# Nanobody edits against a Tetranychidae gamma-glutamylcyclotransferase

Target, gamma-glutamylcyclotransferase from Tetranychidae: MSQNTIRYFCYGSNLLSDRIHVRLKSATVISNGTLDDYKLTFSGYSKLWKGATANIIPHQGSKVIGVIWSITYKDLEQLNLQEDGYRLIAVNINVDQGEVIECITYVQTNEEIQRGKDILGSQDGIPSTVYKGVIIKGAVEHKLPESYIEMIKTFKAIENVDCELAHLV

Starting nanobody binder, numbered sequentially along the chain: EVQLVESGGGLVQPGGSLRLSCAASGRTFSDYHFGWFRQAPGQEREFVALILAENGFTDYSDSAKGRFTISRDNAKNTVYLQMNSLKPEDTGVYFCAAMKNTRRFKFYWGQGTQVTVSS

Predicted complex (target, then binder):
Amino acid sequence: MSQNTIRYFCYGSNLLSDRIHVRLKSATVISNGTLDDYKLTFSGYSKLWKGATANIIPHQGSKVIGVIWSITYKDLEQLNLQEDGYRLIAVNINVDQGEVIECITYVQTNEEIQRGKDILGSQDGIPSTVYKGVIIKGAVEHKLPESYIEMIKTFKAIENVDCELAHLV
Amino acid sequence: EVQLVESGGGLVQPGGSLRLSCAASGRTFSDYHFGWFRQAPGQEREFVALILAENGFTDYSDSAKGRFTISRDNAKNTVYLQMNSLKPEDTGVYFCAAMKNTRRFKFYWGQGTQVTVSS
Repeated sequence: MSQNTIRYFCYGSNLLSDRIHVRLKSATVISNGTLDDYKLTFSGYSKLWKGATANIIPHQGSKVIGVIWSITYKDLEQLNLQEDGYRLIAVNINVDQGEVIECITYVQTNEEIQRGKDILGSQDGIPSTVYKGVIIKGAVEHKLPESYIEMIKTFKAIENVDCELAHLV
Repeated sequence: EVQLVESGGGLVQPGGSLRLSCAASGRTFSDYHFGWFRQAPGQEREFVALILAENGFTDYSDSAKGRFTISRDNAKNTVYLQMNSLKPEDTGVYFCAAMKNTRRFKFYWGQGTQVTVSS
């Protein structure tokens, strides 16, 4: 029953409860879920995280696994402030027993992807160790499949960054 | 920046229908997500319906699902809420809201239109 709430699928740093609750105080988990025919990638640039940030792109045969949060419409306003360089879209998320849940989610704009290339140069598409660690910690917290977590661990990371959010990992 | 003007409210009997319109002015209508919210006296504003700029995705509150339909007409810069099978608990001021698809973003609100469902 969602009187003033919206379903939000996340695949990045908002997997971690300690991260999402910084701005979205009333967010609660609905379930884990899978987005078919998309793949997890990293692009853009975040001054906060000191590297590229999570994105999803269409890719037949691939999948993205994440968490569906119930968030209030007030939380959505805060989420949009957090998601600089992203645009909001709708996706269909597979959950238990073949059920599909329509969710909102965020994907990077083409402008943000290009901005990442311009800023990071040869390090384009590489997240910081802290950012990648937050994603992994969130994935473990919600017990995402081990094979998916191991796949996340294989991404290169920018070492030795001074990130204010390092305390989350 | 966008300005929103709602219309189409009025008095209707239970079981009746109304169609609300929200005329949006300003640049880049197609870049906005829109929603309808309502507020009864002494209550907080509550979500009714959402329509995204991209793909036409819609979402509804439990009380609106199956009875109300949000739609948008990008050529006329107008958002609609078709309300069917109206009930007394649907009474309130209905507000159109706009939400930019990208950063730097606050909700923009109209002034509202009154809907009263009464015998």

All structures and outcomes here come from computational prediction, and none has been tested experimentally.

## Mutant 1

The binder's CDR3 loop takes two edits, arginine 103 to glycine and arginine 104 to glycine. Arg103 rests against target Asp84, while Arg104 has no steady partner. The mutant ranks higher and becomes the working design.

Gly103 and Gly104 hydrogen-bond, backbone to backbone, with target Tyr86 and Asn80 respectively, and the binder's Phe105 backbone also bonds to Asn80. Small, flexible glycines probably let the loop lie closer, outweighing lost bonds to target Asn4, Arg7 and Leu88.

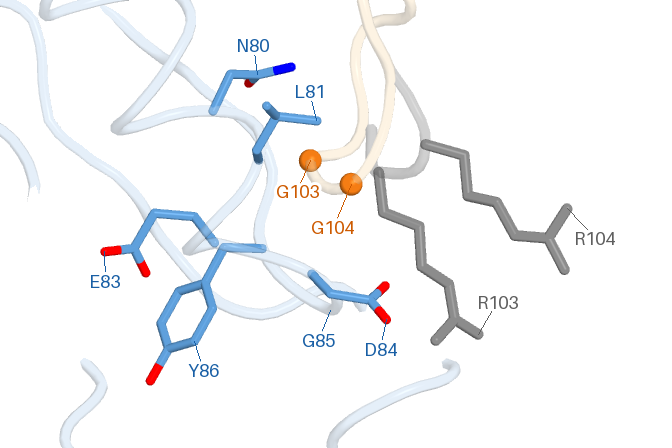
Arginines 103 and 104 to glycine (old side chains gray, new orange), with target residues in blue, including Asn80, Asp84 and Tyr86. The close-ups each come from a single predicted structure, whose polar contacts are dashed; the discussion ignores those that don't recur across predictions.

## Mutant 2

The edits are asparagine 55 to histidine, in CDR2, and glycine 104 to lysine. Asn55 grazes target Ala90, and Gly104 bonds to the Asn80 backbone. The calculation disfavors the pair.

His55 finds no partner. Lys104 lies against target Leu81 and Asp84, but the backbone bonds at binder positions 103 and 104 disappear, suggesting that its side chain displaces the loop.

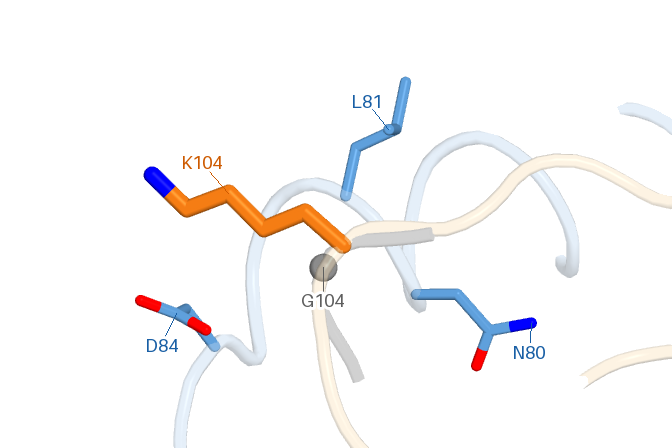
Glycine 104 to lysine, with target Asn80, Leu81 and Asp84.

## Mutant 3

This mutant combines glycine 56 to serine in CDR2 with phenylalanine 107 to tyrosine in CDR3. Gly56 makes no steady contact; Phe107 leans on target Glu77 and bonds to it through its own backbone. The mutant ranks better, and both edits join the working design.

Tyr107 keeps the same contacts and Ser56 adds none, so the contacts leave the gain unexplained.

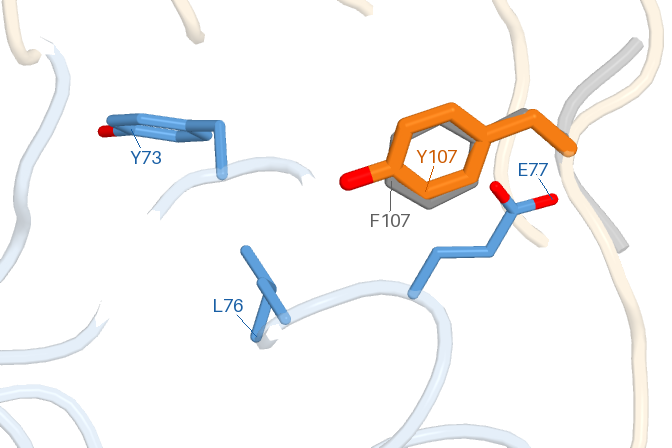
Phenylalanine 107 to tyrosine, with target Tyr73, Leu76 and Glu77.

## Mutant 4

Glycine 103 to lysine accompanies tyrosine 107 to asparagine. The old residues engage the target's Tyr86 backbone and Glu77, respectively. Together the edits are expected to reduce affinity sharply.

Lys103 approaches the similarly charged target Arg115, and Asn107 bonds to Glu77 without the ring's packing. Backbone pairing with target Asn80, Tyr86 and Leu88 is lost. Repulsion, added bulk and the missing ring may all contribute.

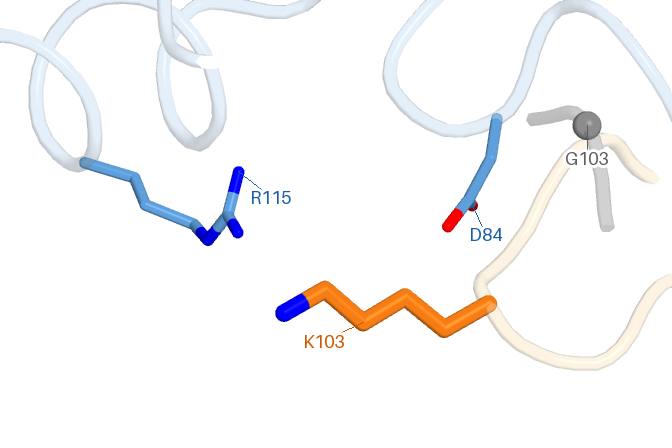
Glycine 103 to lysine, with target Asp84 and Arg115 and the old binder laid onto the new pose.

## Mutant 5

Here the edits are glycine 104 to arginine and tyrosine 107 to phenylalanine, at residues that contact target Asn80 and Glu77. This mutant ranks below the working design.

Arg104 forms a salt bridge with target Asp84, and Phe107 keeps the backbone bond to Glu77 but packs less. The new bridge apparently cannot compensate for lost backbone pairing with target Asn80, Tyr86 and Leu88.

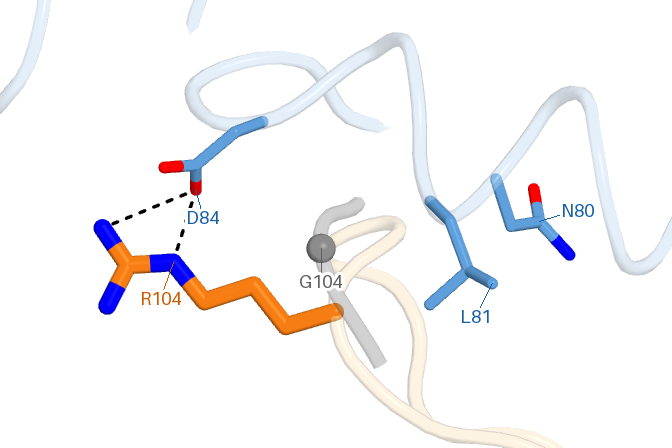
Glycine 104 to arginine, with target Asn80, Leu81 and Asp84.

## Mutant 6

Methionine 99 to tyrosine, in CDR3, comes with glycine 103 to lysine. Met99 sits against target Asn80, and Gly103 pairs with Tyr86. The calculation strongly disfavors the result.

Tyr99 still touches Asn80. Lys103 forms salt bridges with target Asp84 and Glu112 but remains near Arg115. The loop's bonds to target Asn80, Tyr86 and Leu88 vanish, again suggesting that charge pairing is a poor substitute for a close backbone fit.

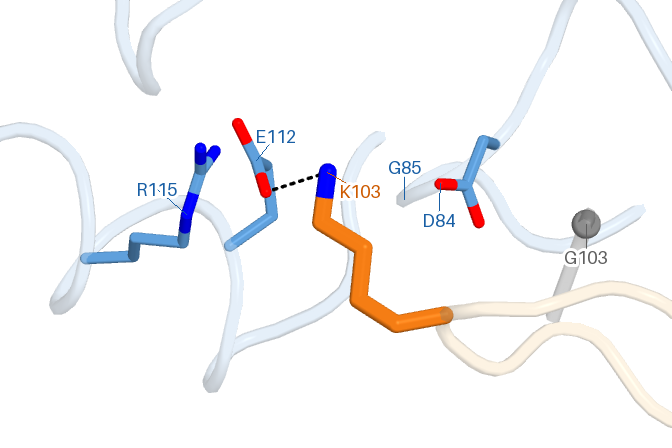
Glycine 103 to lysine, with target Asp84, Glu112 and Arg115 and the old binder laid onto the new pose.

## Mutant 7

The edits are phenylalanine 57 to leucine in CDR2 and threonine 102 to arginine in CDR3. Phe57 covers target Ala90, Glu102 and Ile104, while Thr102 touches target Thr109. The ranking is essentially unchanged, and neither edit is kept.

The smaller Leu57 no longer reaches target Ile104, and Arg102 trades Thr109 for a bond from its backbone to Asn80. Small losses and gains may cancel.

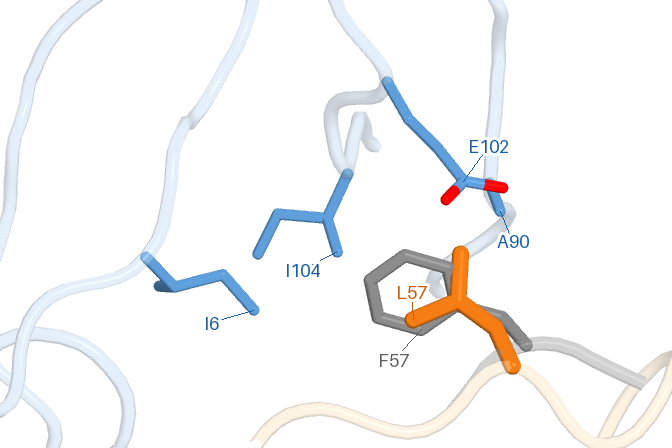
Phenylalanine 57 to leucine, with target Ile6, Ala90, Glu102 and Ile104.

## Mutant 8

Methionine 99 to phenylalanine is paired with asparagine 101 to phenylalanine. Met99 contacts target Asn80, and Asn101 pairs its backbone with that of Leu88. The combination is expected to hurt.

Phe101 preserves that pairing and lies against target Arg87, but Phe99 only brushes Asn80 and Leu88. A rigid ring may fit here less well than flexible methionine, though neither edit is tested alone.

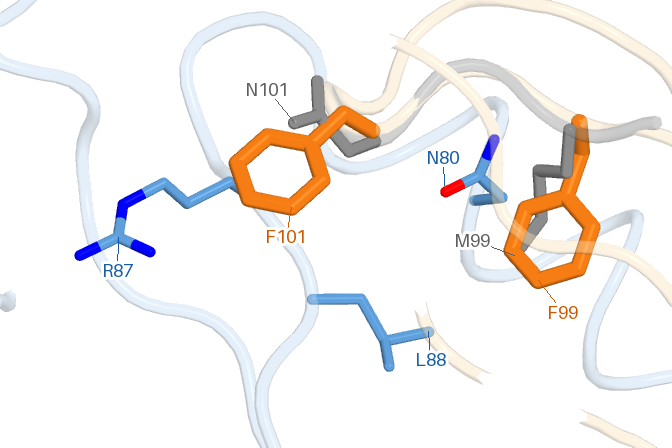
Asparagine 101 and methionine 99 to phenylalanine, with target Asn80, Arg87 and Leu88.

## Mutant 9

Glycine 104 to arginine now comes with tyrosine 107 to aspartate, replacing the binder's partners for target Asn80 and Glu77. The mutant ranks far lower.

Arg104 touches target Leu81, Asp107 has no steady contact, and the loop's bonds to Asn80 and Tyr86 break. Mutant 5 differs only at position 107 and suffers less, so aspartate appears worse than phenylalanine, plausibly because it lacks a ring and repels Glu77.

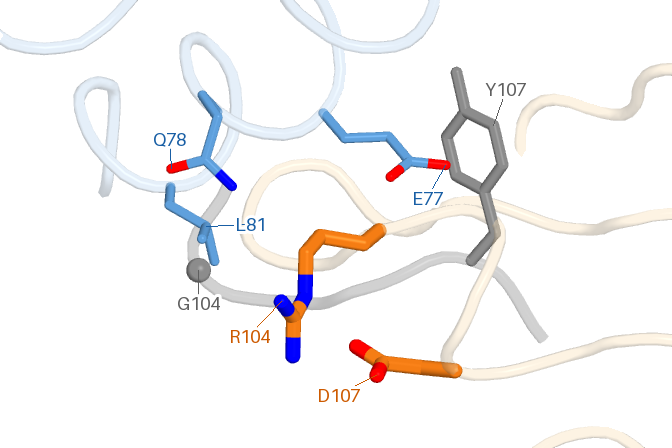
Glycine 104 to arginine and tyrosine 107 to aspartate, with target Glu77, Gln78 and Leu81 and the old binder laid onto the new pose.

## Mutant 10

The edits are phenylalanine 57 to serine and glycine 104 to glutamate. Phe57 spans target Ala90, Glu102 and Ile104; Gly104 pairs with Asn80. A large loss of affinity is predicted.

The binder cannot be placed reliably, so its contacts are unknown. Serine presumably gives up hydrophobic packing, while glutamate would bring bulk and negative charge near target Asp84.

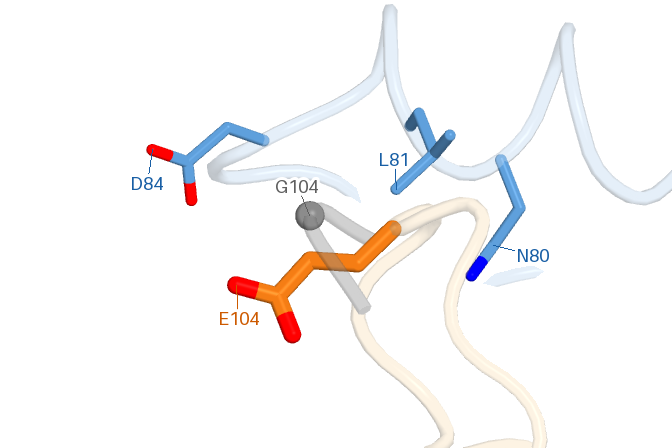
Glycine 104 to glutamate, laid onto the earlier design's pose, with target Asn80, Leu81 and Asp84.

## Mutant 11

Asparagine 55 to tyrosine joins glycine 103 to glutamine. In the working design, these residues bond to the backbones of target Ala90 and Tyr86, respectively. The mutant ranks much worse.

Tyr55 rests on target Ile89. Gln103 touches target Asn80, Glu83, Asp84, Tyr86 and Tyr106 and bonds to the Glu83 backbone. Yet the original bonds are gone, as is binder Phe105's bond to Asn80, so broader contact does not seem to replace them.

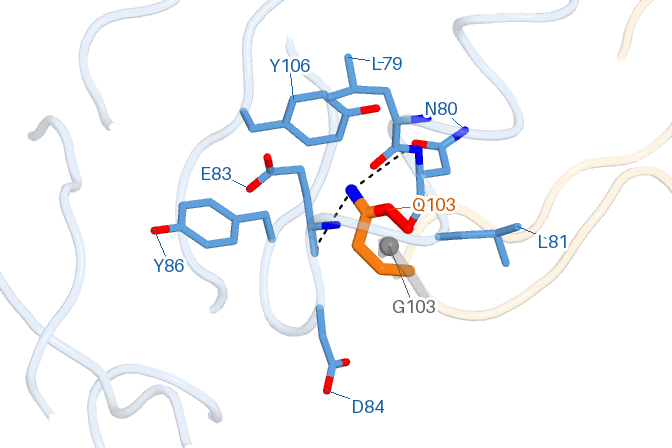
Glycine 103 to glutamine, with target residues including Asn80, Glu83, Asp84, Tyr86 and Tyr106.

## Mutant 12

This mutant carries methionine 99 to arginine and tyrosine 107 to phenylalanine, whose old side chains lie against target Asn80 and Glu77. It is heavily disfavored by the calculation.

No dependable binding pose emerges. Because Phe107 permits one in mutant 5, the likelier cause is Arg99, which would place a charge near target Leu76 and Leu88.

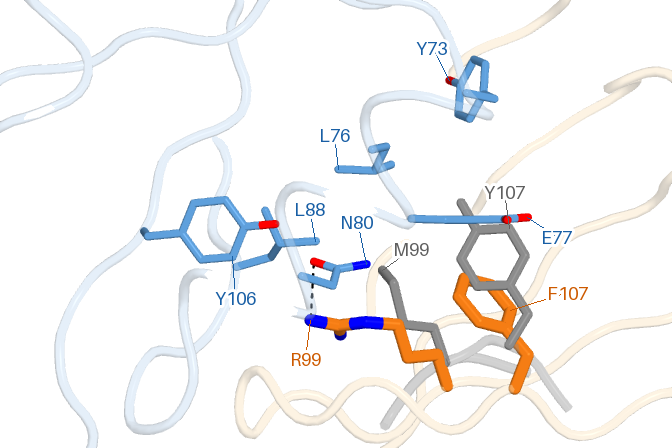
Tyrosine 107 to phenylalanine and methionine 99 to arginine, with target residues including Leu76, Glu77, Asn80 and Leu88.

## Mutant 13

The CDR3 edits are lysine 100 to arginine and phenylalanine 105 to serine. Lys100 skims target Asn80, and Phe105 bonds to it through the binder's backbone. The pair is expected to enhance affinity and enters the working design.

Both contacts persist, so they do not account for the improvement. The bond at position 105 evidently needs no aromatic ring.

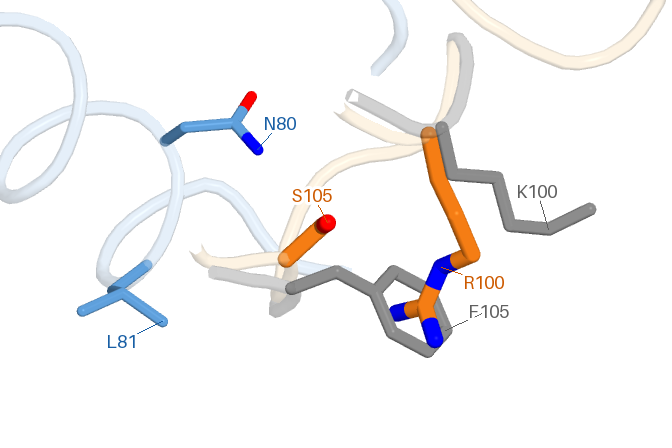
Phenylalanine 105 to serine and lysine 100 to arginine, with target Asn80 and Leu81.

## Mutant 14

Leucine 50 to valine, in CDR2, is combined with glycine 103 to leucine. Leu50 contacts target Tyr73, and Gly103 pairs with Tyr86. The mutant ranks far below the working design.

The shorter Val50 loses Tyr73, and Leu103 makes only glancing contact with target Asp84. Backbone pairing with Tyr86 and Asn80 fails, suggesting that even uncharged bulk at binder position 103 obstructs the loop.

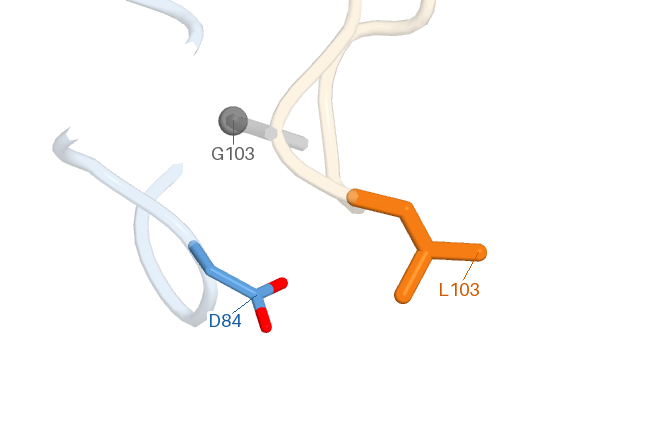
Glycine 103 to leucine, with target Asp84 and the old binder laid onto the new pose.

## Mutant 15

The edits are asparagine 101 to leucine and tyrosine 107 to phenylalanine. Asn101 lightly touches target Tyr86, Arg87 and Leu88; Tyr107 engages Glu77 and now also bonds to the Tyr73 backbone. The mutant ranks lower and is not kept.

Leu101 pairs with the target's Leu88 backbone. Phe107 contacts target Leu76 and Glu77, while binder Met99 loses Leu76. Lacking a hydroxyl, Phe107 cannot bond to Tyr73, which may explain part of the decline.

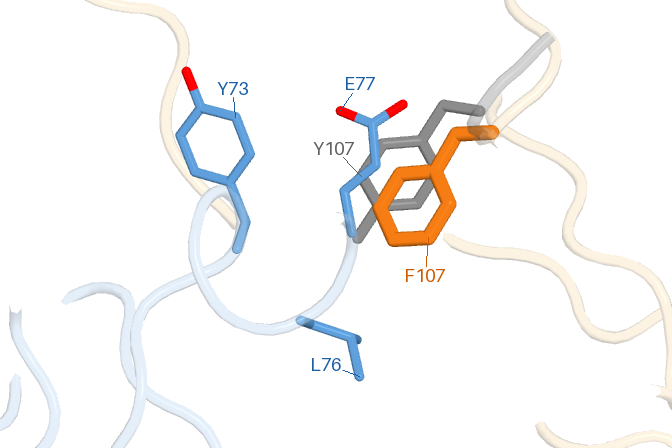
Tyrosine 107 to phenylalanine, with target Tyr73, Leu76 and Glu77.

## The final design and what the target prefers

Mutant 13 is the best overall, ranking far above the start with a confidently predicted interface. It carries Ser56, Arg100, Gly103, Gly104, Ser105 and Tyr107.

Final sequence: EVQLVESGGGLVQPGGSLRLSCAASGRTFSDYHFGWFRQAPGQEREFVALILAENSFTDYSDSAKGRFTISRDNAKNTVYLQMNSLKPEDTGVYFCAAMRNTGGSKYYWGQGTQVTVSS

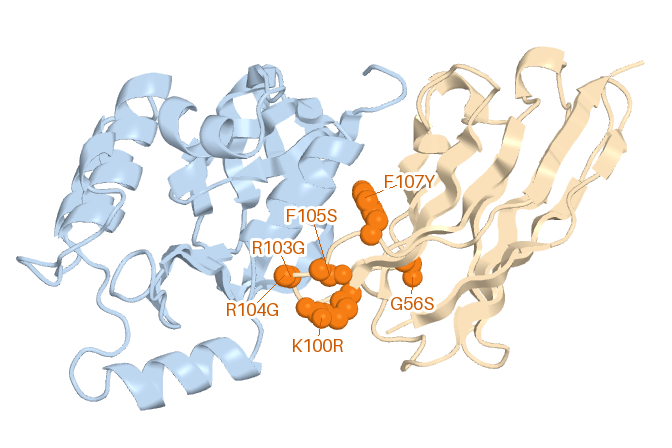
The final complex, with the target pale blue, the binder pale orange and side chains that differ from the start as orange spheres.

The predictions favor a CDR3 whose backbone lies directly against the target, with glycines at binder positions 103 and 104 pairing with target Tyr86 and Asn80, and serine sufficing at 105. They also favor tyrosine at 107, to engage target Glu77 and Tyr73, and flexible, nonpolar methionine at 99, against Leu76 and Asn80.

Around this loop, binder Phe37, Phe47 and Leu50 pack against target Tyr73, His33 and Leu52 cover Leu88, and Glu54 forms a salt bridge with Arg87; of these, only Leu50 is varied. Binder Asn55 bonds to target Ala90, beside a patch that appears to suit a sizeable hydrophobic residue at binder position 57.

The calculations argue against larger residues at binder positions 103 and 104, even those that form salt bridges, against rings or arginine at 99, and against aspartate or asparagine at 107. Because every mutant carries two edits, these single-position preferences remain inferences.